Worksheet: a nanobody against a tetratricopeptide repeat protein

One arginine gives this site its character: a long, positively charged side chain on a target helix, with greasy residues and a few small polar ones around it. The target is a tetratricopeptide repeat family protein from Orientia tsutsugamushi, and the sequence shown may be only one domain of it. The binder is a nanobody, a single antibody domain that reaches its target mainly through three loops, CDR1, CDR2 and CDR3.

Target sequence: MKNMCKKLAIILSLILLNTPAIVAEQSIQQNPIQDRAILAKEYFNIGSSFLRLKKYHEAIENFDIAIKYDPSYASAYNSKGIALADLESH
Starting binder sequence: QVQLVESGGGLVQAGGSLRLSCTASGYSLSKFTLAWYRQAPGKERELVAAILVAGTTYYADSVKGRFTISRDNTKNTVSLQMDSLKPEDTAVYYCNADLIRPGTTSGEDFWGQGTQVTVSS

Structure prediction before any mutation:
């Protein structure tokens, strides 16, 4: 249990410093493929928000960015299709 | 139930400024897409500005560079700073809060009662 307490003390020290560098270091240590998957989900959520705002061009743009980061992102392809259909009907 | 209350509307001369505020009770707005819509007499309601959960903003072309949307999650408030106001900005302004389910395009939205903005020549 001393190793867990030592790890908690390190984490608390980083939190107490509360610096942007801690966030940047965590990003540097992330797997590049995992980073792309995270970005794809973020852009999908942005696109979905624009779709609900009926901003179909903005939605499509963000779904395309999501697909760029994850070319197998089925939900992004489907949601882009909805946005395209709604754009053509209006 | 999310209840949204707008304030800050009124009468202003062209070129003037107003700041609209919308405060929620019942729920935290931190997970919501927040937006301002407006409806002028005889016109359809239109999106003016939005601020997404991630901080991305949207502005209608007609207000770009003049209006600024912001959120303050500690005050549970969304605001619209309106500068360089024109008579064409005259409308009822509505606050909208939209809770989207992450990873989907589904959600639930809530509306305020509206606040009148009148811009005189």
């Amino acid at each position: 249990m001393k190793n867990m307490c030592k790890k908690l003390a390190i984490i608390l020290s980083l939190i107490l410093l509360n610096t942007p560098a801690i966030v940047a270091e965590q990003s540097i240590q992330q797997n590049p493929i995992q980073d792309r998957a995270i970005l794809a989900k973020e852009y999908f959520n942005i696109g979905s928000s624009f779709l609900r705002l009926k901003k179909y061009h903005e939605a499509i743009e963000n779904f395309d960015i999501a697909i760029k980061y994850d070319p197998s992102y089925a939900s992004a392809y489907n949601s882009k299709g909805i946005a395209l259909a709604d754009l053509e009907s209006h | 139930q999310v209840q949204l209350v707008e304030s800050g509307g009124g009468l202003v001369q062209a070129g003037g400024s107003l700041r609209l505020s919308c405060t929620a009770s019942g729920y935290s707005l931190s997970k919501f897409t927040l937006a301002w819509y407006r409806q002028a007499p005889g016109k359809e309601r239109e999106l003016v500005a939005a601020i997404l959960v991630a901080g991305t903003t949207y502005y209608a072309d007609s207000v770009k560079g003049r209006f600024t949307i912001s959120r303050d999650n500690t005050k549970n408030t969304v605001s619209l700073q309106m500068d360089s106001l024109k008579p064409e900005d005259t409308a009822v302004y509505y606050c909208n809060a939209d809770l989207i389910r992450p990873g989907t395009t589904s959600g639930e939205d809530f509306w305020g009662q509206g606040t009148q903005v009148t811009v005189s020549s």

Residues are numbered sequentially along each chain. Every structure and every effect on binding below is presumably a reasonable guess from a structure prediction model; none is a measured result.

The arginine is the target's R52. In the starting model, the binder's D98, in CDR3, forms a salt bridge with it, and I100 lies against it too. CDR2 covers the greasier side: L52 meets the target's I46, S49 and F50, while Y58 meets F50, K55 and E58 and hydrogen-bonds to K55. The backbones of G103, T104 and G107 hydrogen-bond to the target's N45, S48 and R52. Each mutant below is compared with the template, the best design so far.

1. Problem: The mutant is A50Q/D98Y/T105S. In the template, A50 (CDR2) touches the target's L53, D98 (CDR3) pairs with R52, and T105 (CDR3) rests on S48 and L51. Does the mutant sacrifice binding strength?
Solution: Yes, a large loss is predicted. The model finds no reliable placement for this binder, so there are no new contacts to read. Tyrosine has no negative charge to offer R52, which may contribute, but the three substitutions are not separated. The template stays.

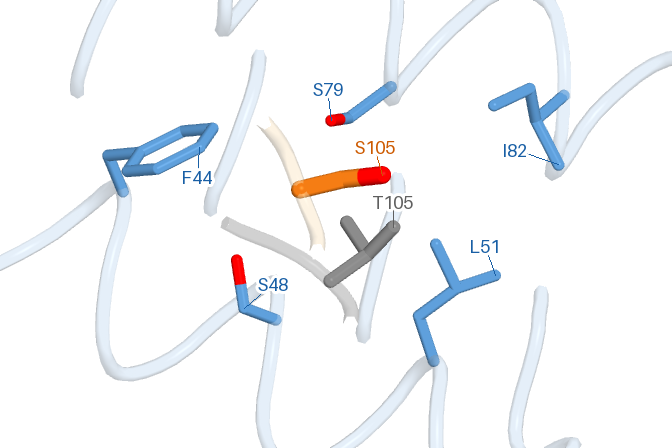
T105S in close-up, with the old side chain gray, the new one orange and the target's S48 and L51 among the residues in blue. Dashes in these pictures mark polar contacts in a single prediction; the description keeps to bonds found in a majority of the models.

2. Problem: Y58G strips a CDR2 side chain down to nothing. Y58 contacts the target's F50, K55 and E58 and hydrogen-bonds to K55. Does the binder bind the target better with Y58G?
Solution: No, it is predicted to bind far worse, and the binder's position becomes uncertain. Glycine has neither a ring to cover F50 nor a hydroxyl for K55, so losing those contacts is the likely cause. The template is unchanged.

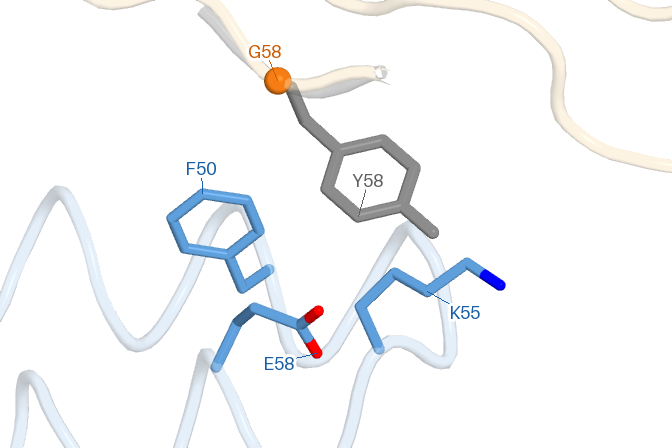
Y58G, laid onto the earlier design's pose, near the target's F50, K55 and E58.

3. Problem: G107, in CDR3, has no side chain and meets the target through its backbone, which hydrogen-bonds to R52. Say whether G107N raises binding.
Solution: It doesn't; the prediction is a steep drop, with no dependable pose. Asparagine adds a side chain where there was none, and perhaps the loop cannot hold its shape around it. The template keeps its glycine.

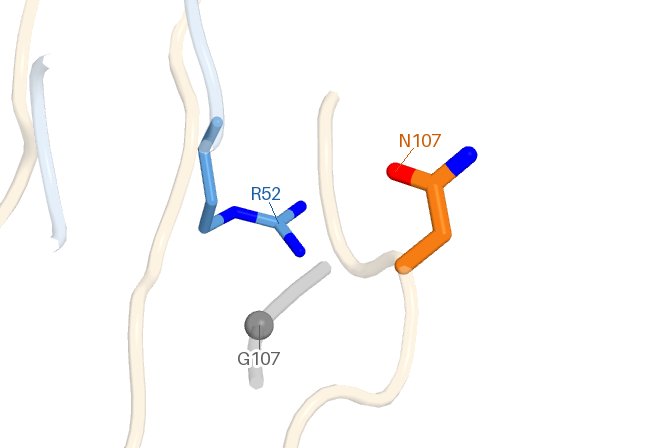
G107N, laid onto the earlier design's pose, beside the target's R52.

4. Problem: T56, in CDR2, touches only the target's F50. I'm deciding whether to order the T56I variant of this binder. Does it bind the target better or worse than the template?
Solution: Better, and by a large margin, according to the model. I56 still meets F50 and now reaches the target's I46 as well. Isoleucine is larger and greasier than threonine, which probably suits these two hydrophobic neighbors. T56I is carried forward, so the template now has I56.

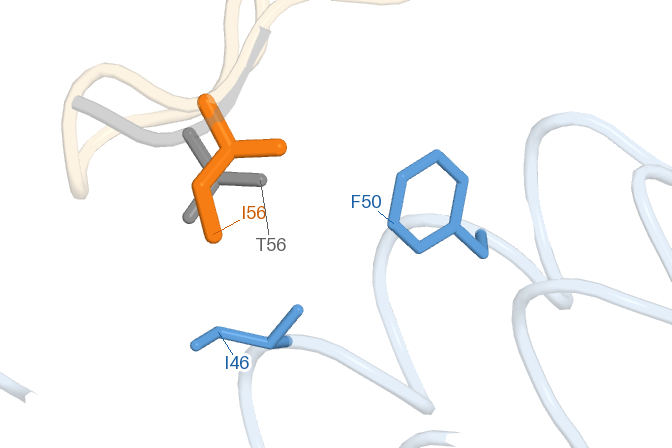
T56I in close-up with the target's I46 and F50.

5. Problem: The mutant is I56H/T105Y/S106W. I56 lies on the target's I46 and F50, T105 on S48 and L51, and S106 (CDR3) only grazes R52. True or false: compared with the template, this mutant changes binding to the target very little.
Solution: False; binding is predicted to deteriorate badly. H56 keeps I46 but loses F50, Y105 adds the target's I82 to its old contacts, and W106 still just brushes R52. Histidine is more polar than isoleucine, a plausible part of the loss, though the three changes came together. The template stands.

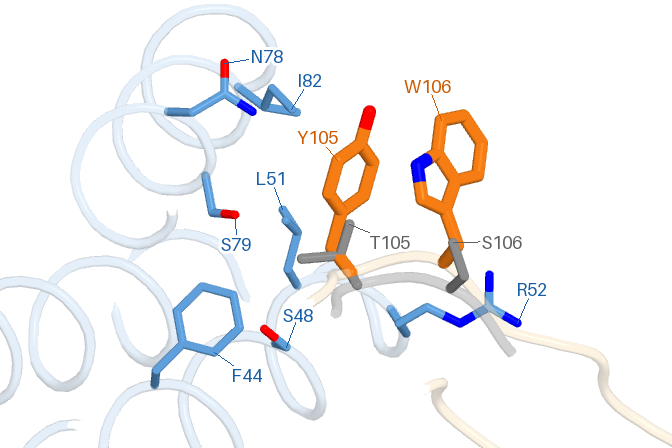
T105Y and S106W in close-up, with the target's S48, L51, R52 and I82 among the residues drawn.

6. Problem: A35, in CDR1, makes only marginal contact with the target's L53. What is the net effect on binding when the template is altered to give the A35V variant?
Solution: A large net loss in binding is expected, and the model no longer places the binder with confidence. So slight a contact does not explain so large an effect. Valine is bulkier than alanine, so crowding is one possibility. A35 remains in the template.

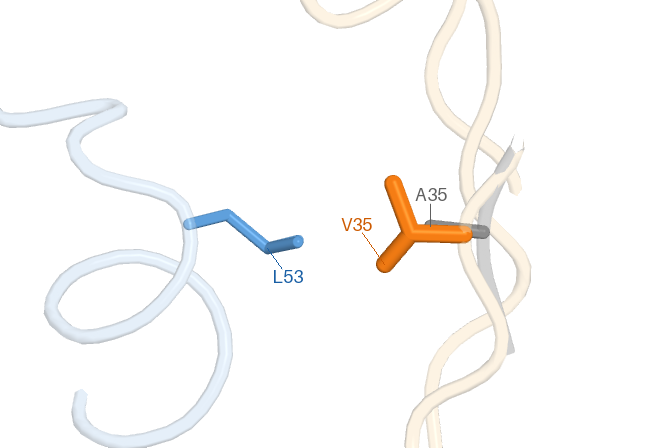
A35V, laid onto the earlier design's pose, near the target's L53.

7. Problem: The mutant is A54D/D98A/E108P. A54 (CDR2) lightly touches the target's I46, D98 holds its salt bridge with R52, and E108 (CDR3) sits at the edge of R52. Does the mutant sacrifice binding strength?
Solution: Yes, heavily, by the model's estimate, and no trustworthy pose emerges. Alanine at 98 cannot pair with the charge on R52, which may matter here, but the other two substitutions could share the blame. The template carries on as it was.

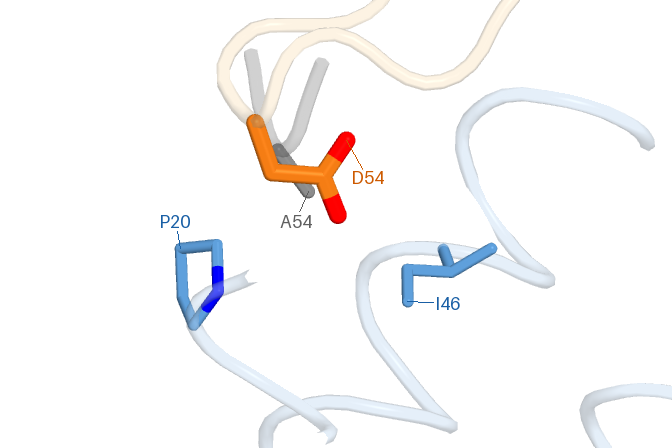
A54D, laid onto the earlier design's pose, near the target's P20 and I46.

8. Problem: T33, in CDR1, rests against the target's L53. Does the binder bind the target better with T33H?
Solution: No, far worse in the prediction, with the binding pose left unresolved. Histidine is bulkier than threonine and carries a polar ring, which may sit poorly beside a leucine. T33 stays in the template.

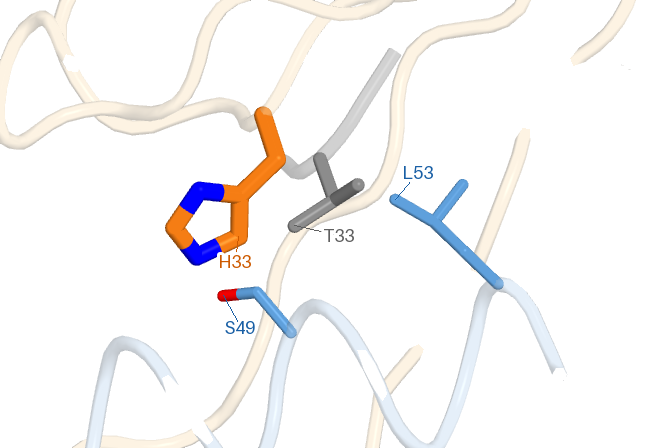
T33H in close-up with the target's S49 and L53.

9. Problem: Y58F removes a single hydroxyl from CDR2. In the template, Y58 packs against the target's F50 and K55 and hydrogen-bonds to K55. Say whether Y58F raises binding.
Solution: It doesn't; it is predicted to lower it greatly. F58 still covers F50 but loses K55 entirely, the binder shifts on the target, and T33 comes away from L53. Phenylalanine keeps the aromatic ring, so the missing hydroxyl, and with it the bond to K55, is the likely reason. The tyrosine is retained.

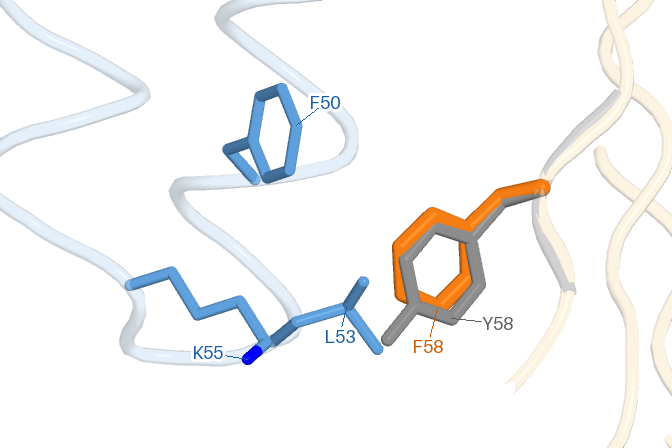
Y58F, with the old binder laid onto the new pose, near the target's F50, L53 and K55.

10. Problem: The mutant is I56L/P102Y/D109P. I56 touches the target's I46 and F50, while P102 and D109, both in CDR3, have only faint contact with N45 and R52 respectively. I'm deciding whether to order this variant. Does it bind the target better or worse than the template?
Solution: Worse; a severe drop is predicted, and the model cannot settle where the binder sits. Leucine is about as greasy as isoleucine, so lost hydrophobicity at 56 is an unlikely explanation. The contacts do not show which substitution is at fault. Nothing is carried forward.

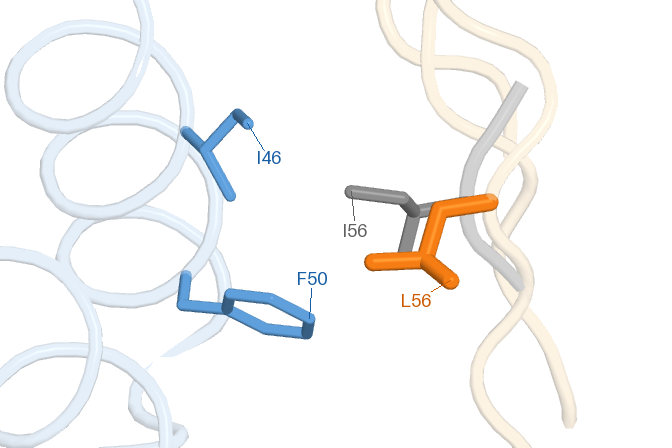
I56L, laid onto the earlier design's pose, near the target's I46 and F50.

11. Problem: The mutant is D98Y/I100R/S106D, all in CDR3. D98 pairs with the target's R52, I100 lies on S48, S49 and R52, and S106 is at the fringe of R52. True or false: compared with the template, this mutant changes binding to the target very little.
Solution: False; binding is predicted to fall sharply, without a usable pose. One substitution removes a negative charge facing R52 and another brings a positive charge near it, so repulsion is a reasonable suspicion. D106 adds a negative charge, evidently not enough to compensate. The template is kept.

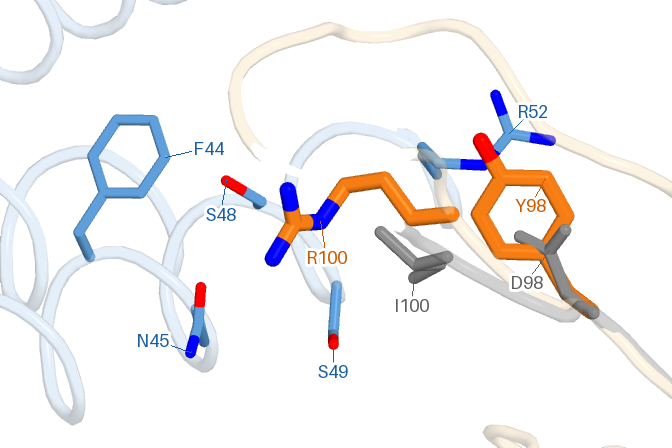
I100R and D98Y, laid onto the earlier design's pose, with the target's S48, S49 and R52 among the residues drawn.

12. Problem: S106 sits in CDR3 at the margin of the target's R52. What is the net effect on binding when the template is altered to give the S106E variant?
Solution: No net effect is predicted. E106 stays as peripheral to R52 as the serine was. Opposite charges attract, but this glutamate makes no firm contact, which may be why its charge earns so little. The template keeps S106.

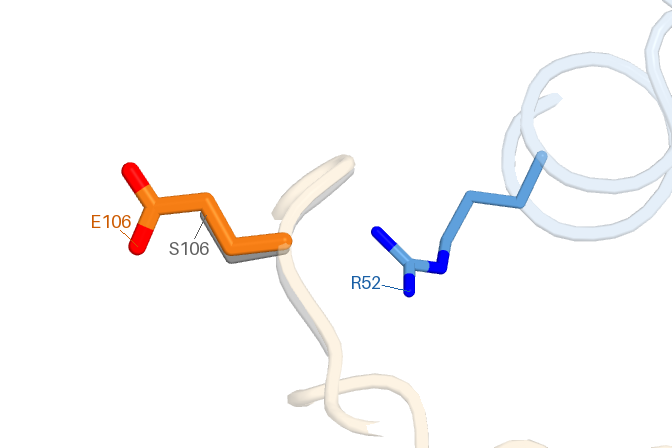
S106E in close-up with the target's R52.

13. Problem: The mutant is T33N/A54P/S106E. T33 rests on the target's L53, A54 slightly touches I46, and S106 skirts R52. Does the mutant sacrifice binding strength?
Solution: No, strength improves in the prediction. N33 gives up L53 for a hydrogen bond to the target's S49, P54 lies firmly against I46, and E106 still has only slight contact with R52. L52 lets go of I46 in exchange. S106E alone was neutral, so the gain probably comes from T33N, A54P or the pair, which this test cannot separate. All three substitutions enter the new template.

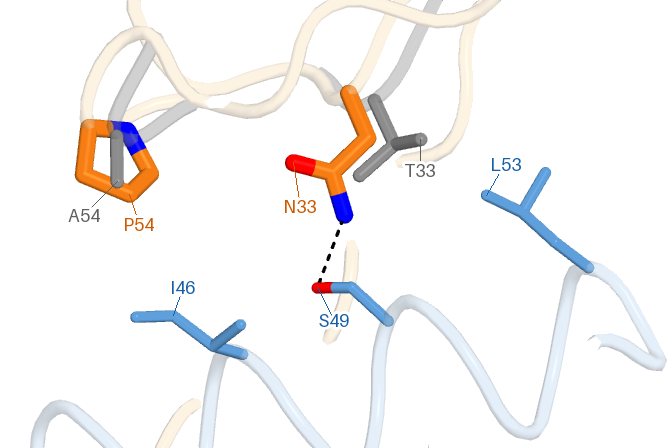
T33N and A54P in close-up with the target's I46, S49 and L53.

14. Problem: The mutant is Y58L/D98N/G107A. Y58 covers the target's F50 and K55 and hydrogen-bonds to K55, D98 forms the salt bridge with R52, and the backbone of G107 hydrogen-bonds to R52. Does the binder bind the target better with these changes?
Solution: No, much worse by prediction, and its placement is lost. Leucine has no hydroxyl for K55 and asparagine has no charge for R52, so both may contribute, but the changes cannot be told apart. The template is untouched.

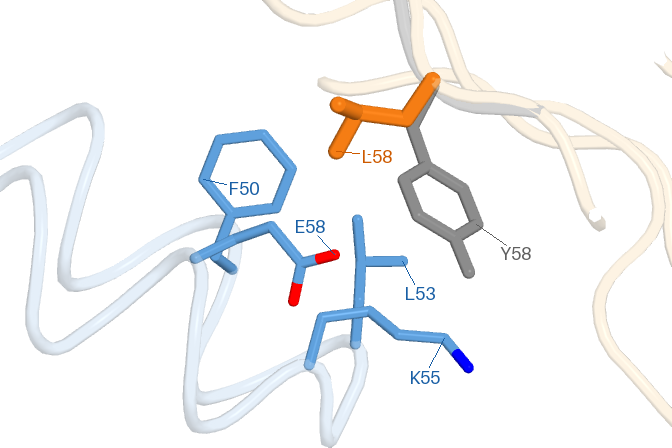
Y58L, laid onto the earlier design's pose, near the target's F50, L53, K55 and E58.

15. Problem: The mutant is D98W/G103W/E106V, all in CDR3. D98 pairs with the target's R52, the backbone of G103 hydrogen-bonds to N45, and E106 stays at the edge of R52. Say whether this mutant raises binding.
Solution: It doesn't; the model expects it to lower binding a great deal and gives no firm pose. Tryptophan is large and uncharged, so it cannot replace the salt bridge at 98. A second one at 103 may add crowding. No single change can be blamed, and the template remains.

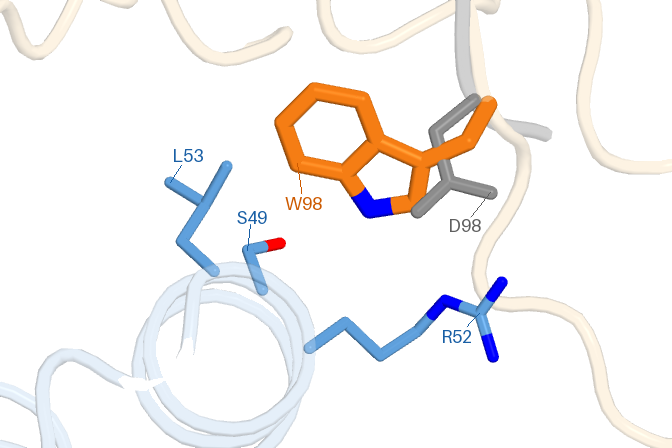
D98W, laid onto the earlier design's pose, near the target's S49, R52 and L53.

16. Problem: The mutant is P54E/Y58R/I100N. P54 packs against the target's I46, Y58 engages F50 and K55, and I100 lies on S49 and R52. I'm deciding whether to order this variant. Does it bind the target better or worse than the template?
Solution: Worse; binding is predicted to drop steeply, with no clear pose. Arginine at 58 would put a positive charge near the target's K55, also positive, a likely handicap. Polar residues replace greasy ones at 54 and 100, so the cause stays shared. The template holds.

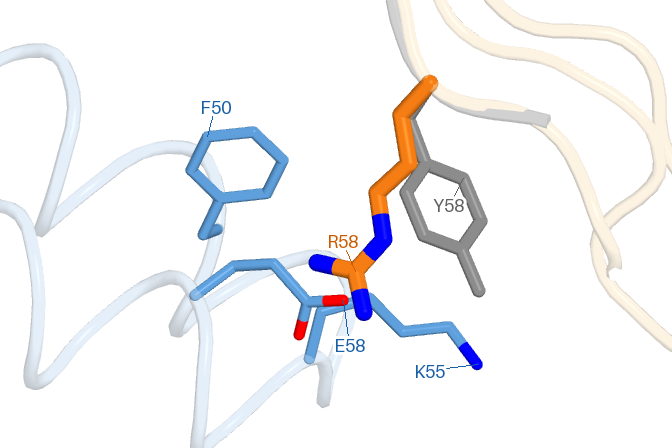
Y58R from the P54E/Y58R/I100N mutant, laid onto the earlier design's pose, near the target's F50, K55 and E58.

17. Problem: The mutant is P54S/Y58R/T104K. P54 meets the target's I46, Y58 meets F50 and K55, and the backbone of T104, in CDR3, hydrogen-bonds to S48. True or false: compared with the template, this mutant changes binding to the target very little.
Solution: False; a large deterioration is predicted, and again the pose is unreliable. Arginine at 58 again faces the charge on K55, which may hurt, but this mutant does not isolate it. The template goes forward unchanged.

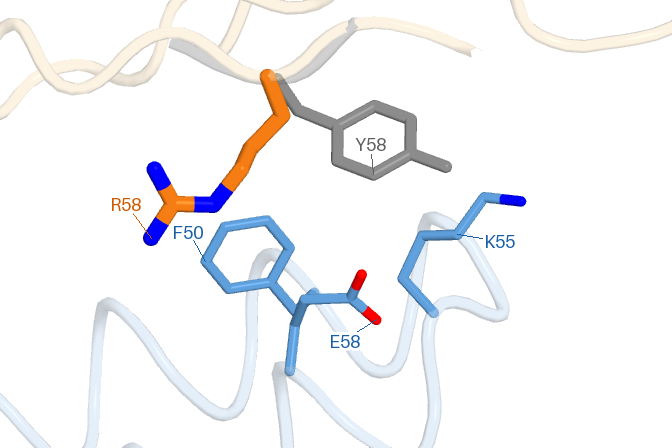
Y58R from the P54S/Y58R/T104K mutant, laid onto the earlier design's pose, near the target's F50, K55 and E58.

18. Problem: G107 hydrogen-bonds to the target's R52 through its backbone. What is the net effect on binding when the template is altered to give the G107Y variant?
Solution: A net loss in binding is predicted, plain but not drastic. Y107 packs on R52, and the binder's D109 gains a salt bridge with it. Against that, the backbone bond from 107 disappears, D98 no longer packs on R52, and T104 and T105 lose S48. The bulky ring probably disturbs the neighboring CDR3 contacts. The glycine stays.

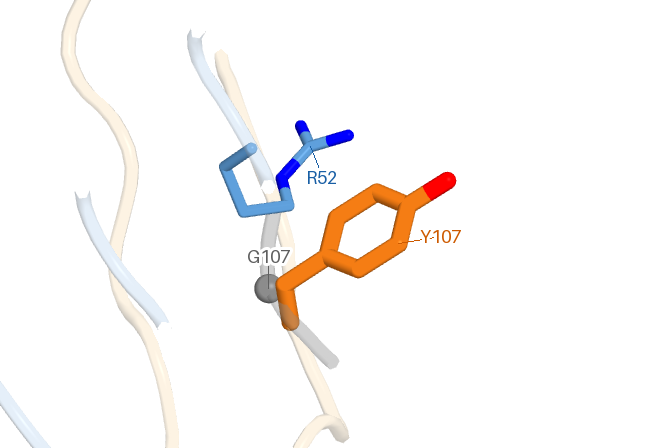
G107Y in close-up with the target's R52.

19. Problem: D98N swaps a charged side chain for a neutral one of nearly the same size. D98 packs on the target's R52 and forms a salt bridge with it. Does D98N sacrifice binding strength?
Solution: Yes, a great deal of strength is predicted to be lost. N98 hardly meets R52, and although D109 picks up a salt bridge with that arginine, it does not make up the difference. With size nearly constant, the missing charge is the likely reason. The template keeps D98.

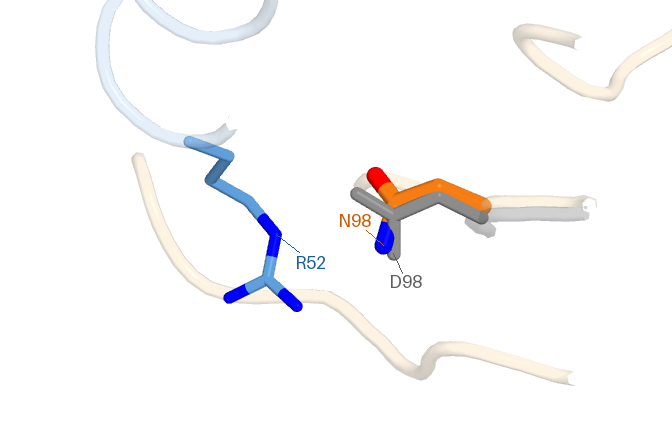
D98N in close-up with the target's R52.

The best design overall is therefore the template from problem 13, which carries T33N, A54P, T56I and S106E relative to the start. It is predicted to bind far better than the starting design, though whether it binds in reality is unknown.

Final binder sequence: QVQLVESGGGLVQAGGSLRLSCTASGYSLSKFNLAWYRQAPGKERELVAAILVPGITYYADSVKGRFTISRDNTKNTVSLQMDSLKPEDTAVYYCNADLIRPGTTEGEDFWGQGTQVTVSS

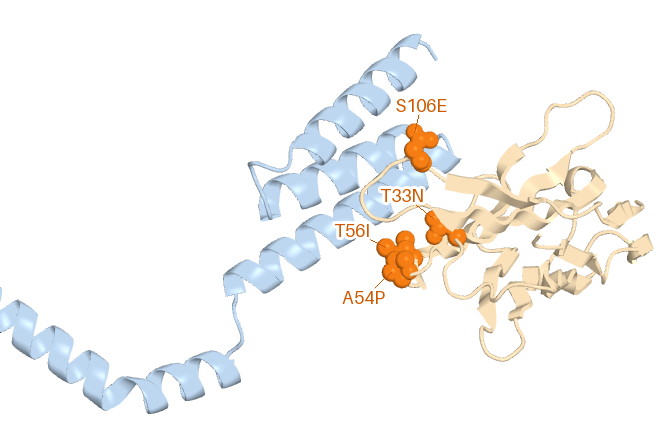
The whole final complex, with the target pale blue, the binder pale orange and the side chains that differ from the start shown as orange spheres.

What does this target want from a binder? The predictions favor a negative charge facing R52, supplied by aspartate at 98. Asparagine alone fails there, and tyrosine, alanine and tryptophan fail in combinations. Extra acid at 106 is no substitute.

They favor tyrosine at 58, which covers F50 and bonds to K55. Glycine and phenylalanine each fail alone, so both ring and hydroxyl seem to count; leucine and arginine also appear in losing combinations.

Near I46 and F50, they favor a greasy side chain at 56. Isoleucine clearly beats threonine, while histidine and leucine were tried only alongside other changes. Proline at 54 and asparagine at 33 belong to a winning combination, so their separate merits are unsettled. Histidine at 33 is best avoided.

In CDR3, glycine at 107 is favored over asparagine and tyrosine. Size alone does not explain this, since the larger tyrosine costs less. The backbone bonds from 103 and 104 look worth protecting, though substitutions there were never tested alone. I100 also looks worth keeping, with the same caution. Finally, A35 should stay small: even valine, at the edge of the interface, is predicted to be costly.